An exposed β-strand edge poses a particular chemical problem: its backbone amides and carbonyls can pair with a partner only at the right distance and angle, and the side chains that hold the partner there must also suit the surrounding surface. On this tRNA pseudouridine synthase from Phytophthora, the edge was largely hydrophobic and flanked by aromatic and basic residues. All structures and binding effects described here were computed, and none was measured in an experiment.

Target sequence: MTEAEANFDPRADAKLKCYHYELITSGLRPVARRRNMWHVRKPLDVAKMQAAIDYLLAPPTAKDFSSFTPQKTSNGEHDNICTVSSIELYTETLDDRGDVQYDEDVATRIRLTFEGNRFRYKMVRNLVGTIVDVGLGRLKPDDIPVILAAKKRGKAGQGAPPHGLTLVWVKYD

Starting minibinder, 72 residues: QSVIVEVNPSPGEPAAPISDEDEARFYDAAEELAAQVAQGRDPEEAAAEYRRRMAELVVRYGVEVNLRLERQ

Predicted complex (target, then binder):
Amino acid sequence: MTEAEANFDPRADAKLKCYHYELITSGLRPVARRRNMWHVRKPLDVAKMQAAIDYLLAPPTAKDFSSFTPQKTSNGEHDNICTVSSIELYTETLDDRGDVQYDEDVATRIRLTFEGNRFRYKMVRNLVGTIVDVGLGRLKPDDIPVILAAKKRGKAGQGAPPHGLTLVWVKYD
Amino acid sequence: QSVIVEVNPSPGEPAAPISDEDEARFYDAAEELAAQVAQGRDPEEAAAEYRRRMAELVVRYGVEVNLRLERQ
């Protein structure tokens, strides 16, 4: 009997990976803390976040994501070419079971779902942080192509905290 | 063949920042074991190994790690 594990390089063989990033946004309304979510205490412009996503996915080909990962250069050039095939944005308005005085300050749960052939170190978290910076008005959606072309981590937005990130599944041939 | 993984190292409180190297270890180990499950390893045995291997980091950072390995 031959043990299949002996000839298998787990990281080299993955074909597609899926990550979730979960966050919750509200202005003044208190929201119960959830340990697997980034609590952003300011409103987010979801339409602008979607526009930023559209720029990240156009064209739907391999791109250089050097602006979204700390690049290791001590051993030579680092290849940051990745194909991100999908970024889906889901929103859910959270019910106000109490005081309606906060109607305009409604809490929203947001899930970003990334699918791609590979993701470099901290890349998903840095993509999320940049999309959130667009939602906050700190960046414009039109900045995304400029950020991608710059190939410099310092041009992209903040890094999202680790606790909102989930590796959901991995697909193999 | 897909393997469900569902790894999220969530701190229970404002915890000490997880170093870049240690954060990577949570995901790298999960992917290593997911690949073994894809090749036929028992998912529950692999999940138990993951919890054992990550125990030091769980204590160090005060995190909770939810891992679910399952062939699709």

The binder's N-terminal segment ran along the target strand from L165 to Y172. Its first helix lay alongside, reaching from target Y121 to F8 and presenting carboxylates to target K122, R125 and K17. This design was the first running best.

## Trial 1: N8D/R41M

The double replacement N8D/R41M ranked far lower than the start. Binder N8 had rested against target T166, hydrogen bonding to it and to the backbone of H163 and L165, while binder R41 sat in a loop without steady target contact. The variant could not be placed reliably. Aspartate keeps asparagine's shape but trades its donor group for a charge, which may be costly against the strand, although R41M could also have contributed.

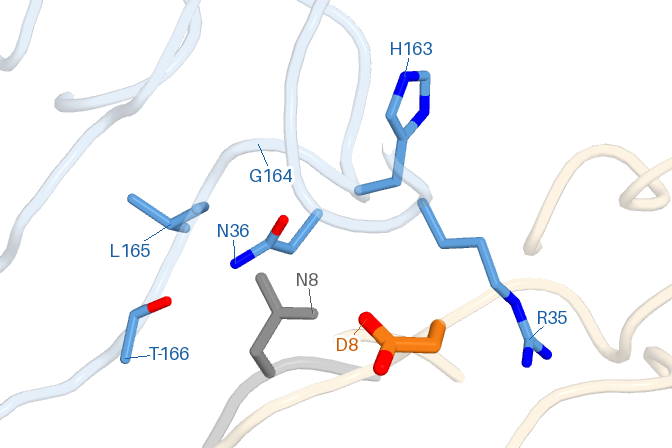
N8D, laid onto the earlier pose near target R35, N36 and H163 to T166, with the old side chain gray, the new one orange and target residues blue. Each close-up shows one of several predicted models, with close polar atoms joined by dashes; some don't hold up in repeat predictions, and the text doesn't count them.

## Trial 2: D20Y

D20Y was predicted to bind far worse. From the binder helix, D20 had formed a salt bridge with target K122, hydrogen bonded to Y121 and packed against both. Tyrosine removes the charge and adds a bulky ring, and either change might explain why no dependable pose emerged.

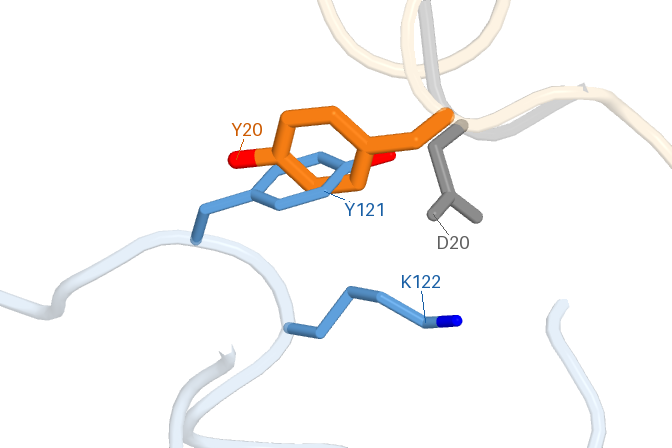
D20Y, laid onto the earlier pose beside target Y121 and K122.

## Trial 3: V5T/E6V

With V5T/E6V, the design ranked far lower. Binder V5 had lain against target L167 and W169 and paired with the V168 backbone, while binder E6 paired with L167 and V168. Both new residues only grazed the strand, and the hydrogen bonds from binder Q1 and N8 to the target backbone also went. Threonine's hydroxyl may suit this greasy patch poorly, but its effect could not be separated from that of E6V.

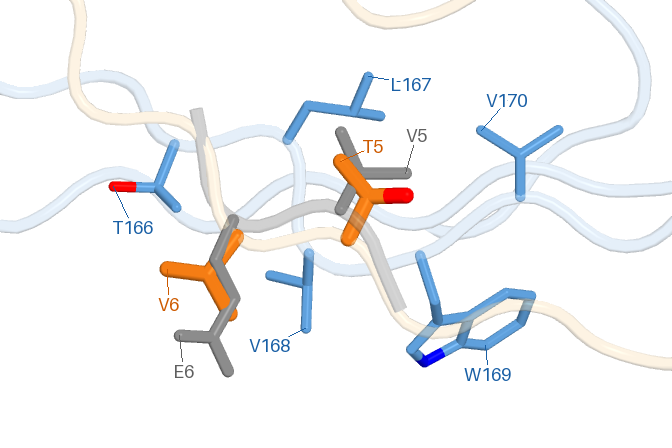
V5T/E6V with target T166 to V170.

## Trial 4: V7H/S10D

V7H/S10D ranked lower than the running best. Binder H7 kept valine's backbone hydrogen bond to target L167, and D10 settled against target R35, where serine had only brushed R35, N36 and H163. An aspartate near an arginine looks reasonable, so these contacts did not explain the decline.

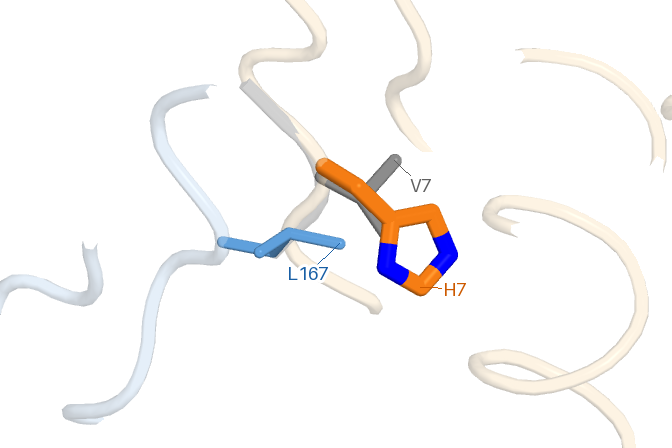
V7H beside target L167.

## Trial 5: N8H

On its own, N8H was predicted to bind far worse. The histidine lay against target R35, giving up asparagine's contacts with H163, L165 and T166, and binder P11 also met R35. Further along, binder Q1, V3 and V5 lost their backbone pairing with the target. The ring probably could not fit where the small amide had been, and the disturbance spread along the strand.

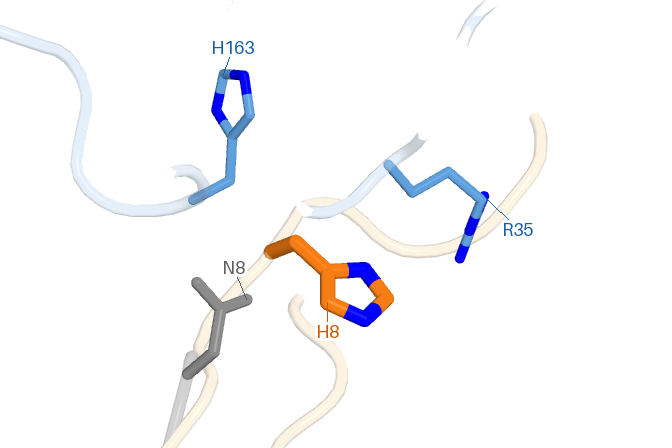
N8H with target R35 and H163, the old binder laid onto the new pose.

## Trial 6: V7M/Q36N

The pair V7M/Q36N ranked far lower. Binder V7 had paired with the backbone of target L167, whereas Q36, on the binder helix, had no lasting contact with the target. The variant had no trustworthy pose. Losing a β-branched residue that favors an extended backbone is one plausible cause, and introducing asparagine, a poor helix former, is another.

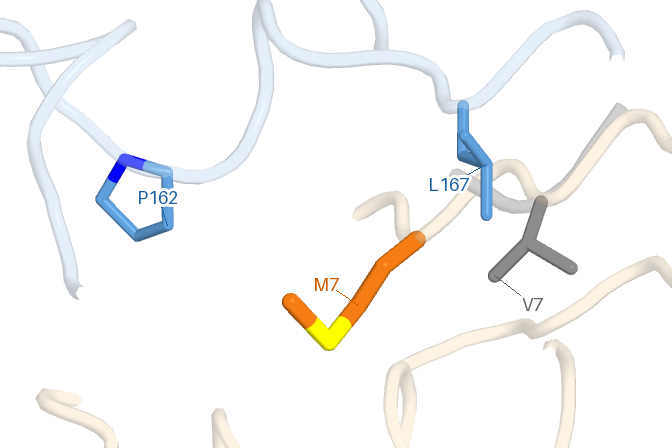
V7M, laid onto the earlier pose near target P162 and L167.

## Trial 7: E64T

E64T left the design ranked far lower. E64, on the binder's fourth strand, had made a salt bridge with target R35, which a short, neutral threonine cannot reproduce. The variant's placement was uncertain, so it remained unclear whether the cost came from that bridge or from an effect on the binder's own fold.

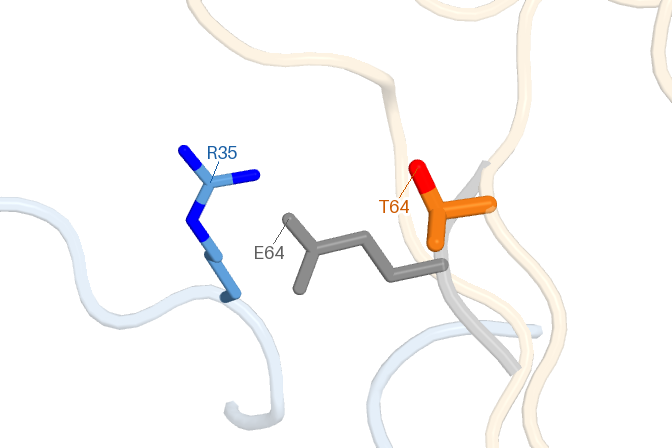
E64T with target R35.

## Trial 8: N8L

The N8L variant was predicted to bind far worse. Leucine, whose side chain cannot hydrogen bond, left target T166 for R35 and N36, and the pose shifted. Binder P9 and P11 engaged target R35 and binder V3 met target L167, but the backbone pairing of Q1, V3 and V5 was lost. Together with N8H, this suggested that a compact polar amide at position 8 helped keep the strand aligned.

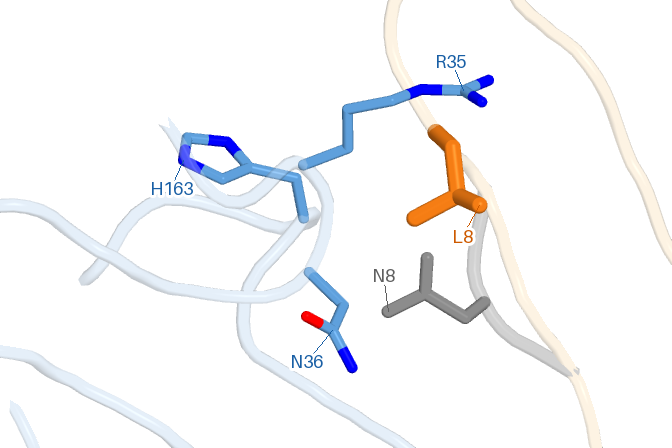
N8L with target R35, N36 and H163, the old binder laid onto the new pose.

## Trial 9: Q1M

Q1M ranked far lower than the running best. The binder's first residue had paired with target Y172, backbone to backbone, and the variant yielded no reliable pose. Methionine offers the same backbone groups, so the old contact did not account for so large a loss.

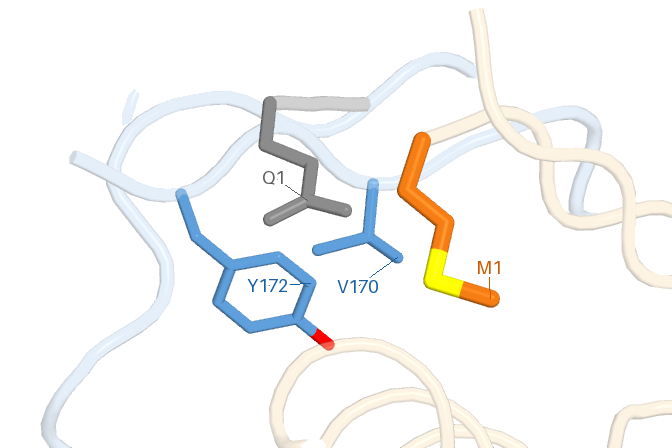
Q1M, laid onto the earlier pose beside target V170 and Y172.

## Trial 10: Q1M/V7A

Q1M/V7A was predicted to bind far worse than the start, which was still the running best. Binder M1 and A7 kept the backbone hydrogen bonds to target Y172 and L167, respectively, leaving no visible cause. Since Q1M had been very costly alone, little could be concluded about alanine at position 7.

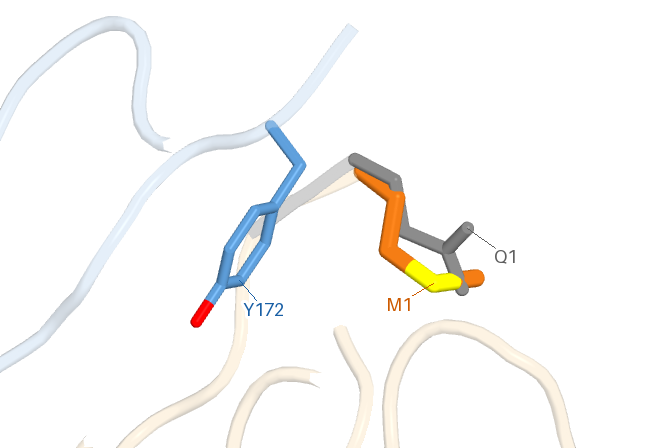
Q1M beside target Y172.

## Trial 11: P9I

P9I ranked higher and became the running best. Proline, in the binder's second strand, had only skimmed target L165, and isoleucine made similarly faint contact with N36 and H163. Elsewhere, binder D20 gained a salt bridge with target R125, binder Y27 lost contact with target Y19, and binder N8 lost its hydrogen bonds to the H163 and L165 backbone.

Isoleucine suits an extended chain and lacks proline's ring constraint, so the gain may have come from letting the binder settle differently. The result also implied that the value of N8 did not rest on those particular hydrogen bonds.

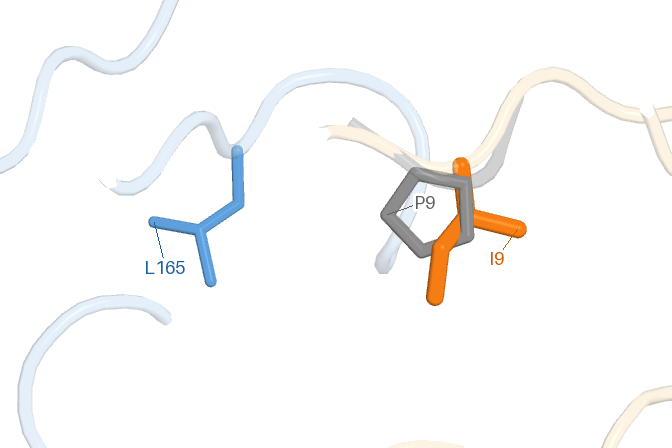
P9I near target L165.

## Trial 12: S2T/E21K

Added to P9I, S2T/E21K was predicted to bind better, and both replacements were carried forward. Binder S2 had scarcely reached target V170 and K171, whereas T2 packed against W169. On the binder helix, position 21 stayed at the fringe of target Y121. Threonine's extra methyl group and its preference for strands offer the more visible explanation, but neither replacement was tried alone.

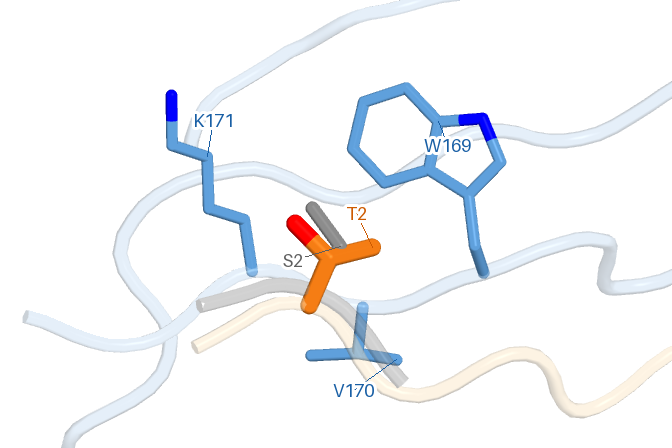
S2T with target W169, V170 and K171.

## Trial 13: E6I

E6I ranked lower than the new running best. Isoleucine still lay against target V168 but lost glutamate's backbone pairing with L167 and V168, and binder V7 and E31 no longer packed against L167. Binder N8 regained its bonds to the target backbone and E31 gained a backbone hydrogen bond to target Y172, without making up the difference. Strand pairing here seemed to matter more than a hydrophobic side chain.

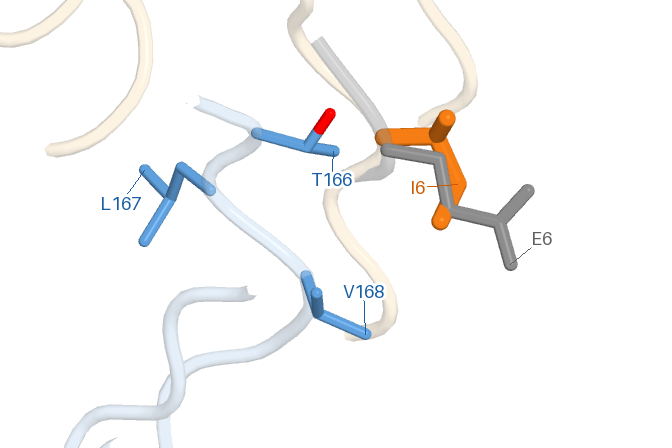
E6I with target T166, L167 and V168.

## Trial 14: I4L/I9V

I4L/I9V ranked about level with the running best and was not kept. Binder position 4 remained in marginal contact with target V168 and W169, and V9 brushed P162 as well as the H163 that isoleucine had grazed. Binder N8 recovered its bonds to the target backbone but stopped packing against T166, binder E6 eased off target V168, and binder E31 gained a backbone hydrogen bond to target Y172. These exchanges may have cancelled out, with both lightly engaged positions accepting a similar aliphatic residue.

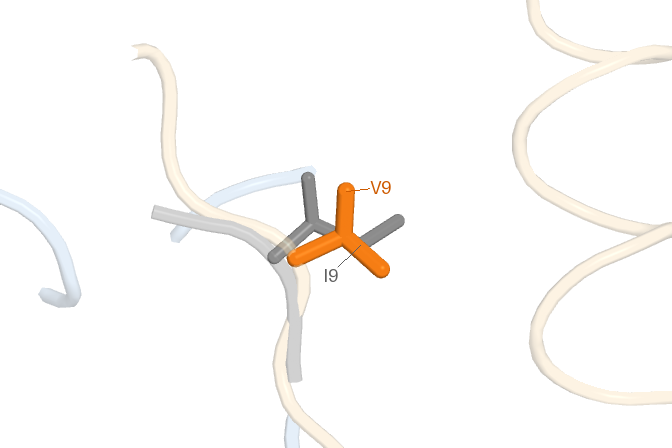
I9V, with no target residue near enough to be drawn.

## Trial 15: K21V

K21V left predicted binding essentially unchanged, so lysine stayed. Valine was as peripheral to target Y121 as lysine had been. Target R11 gained a salt bridge with binder D28 and contact with binder E31, to no net benefit. A positive charge at position 21 therefore appeared unnecessary, although removing the original glutamate might still have helped.

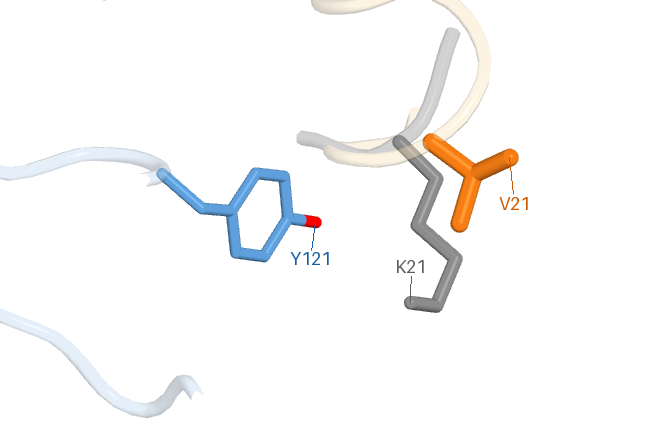
K21V near target Y121.

## Trial 16: T2I

With T2I the ranking hardly moved, and threonine was retained. Isoleucine kept the contact with target W169 and extended it to K171. Both residues are β-branched, which suggested that this shape served the position and that the hydroxyl was dispensable.

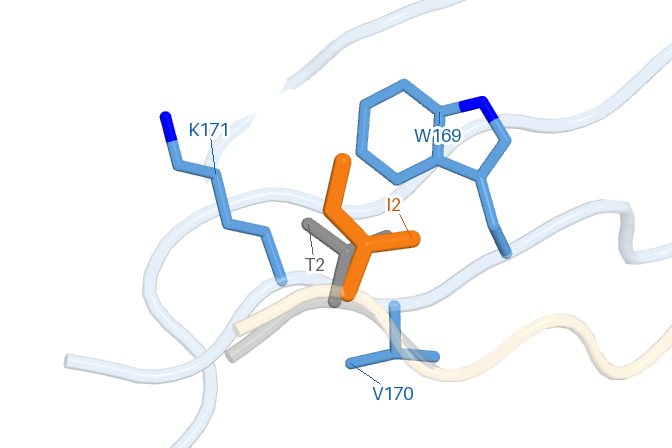
T2I with target W169, V170 and K171.

## The resulting design

The best design overall carried S2T/P9I/E21K. It ranked far higher than the start, and its interface was predicted with confidence.

Final sequence: QTVIVEVNISPGEPAAPISDKDEARFYDAAEELAAQVAQGRDPEEAAAEYRRRMAELVVRYGVEVNLRLERQ

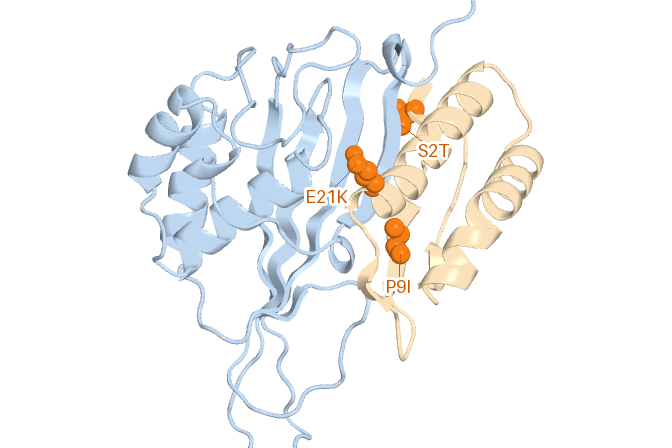
The whole final complex, with the target pale blue, the binder pale orange and the side chains of S2T/P9I/E21K as orange spheres.

## What this target wants from a binder

Above all, the predictions favored a well-aligned strand, with the backbone of binder Q1, V3 and V5 to V7 paired along target L167 to Y172. Valines at positions 3, 5 and 7 supplied packing against target Y172 and L167. At position 8, asparagine against target T166 was strongly preferred to histidine or leucine. A β-branched aliphatic residue was favored over proline at position 9, and threonine or isoleucine served equally at position 2, beside target W169.

On the helix, the favored design matched binder D20, E23 and E31 to the basic target residues K122, R125 and K17. Binder Y27 covered target L165 and L167, and the small A24, A35 and A38 lay against target aromatic rings. Of these helix positions only D20 was tested, so the others' roles were inferred from the modelled structure. Position 21 took lysine or valine alike.

The predictions argued against trading D20 for a bulky neutral ring, and against adding hydrophobic side chains at positions 6 or 8 at the expense of backbone pairing. They also favored keeping Q1 and E64, for less clear reasons: Q1 bonded only through its backbone, and the E64 salt bridge was absent from the final interface. Every variant altered at V5 or V7 ranked lower, though always with a second replacement, so valine remained the best-supported choice at both.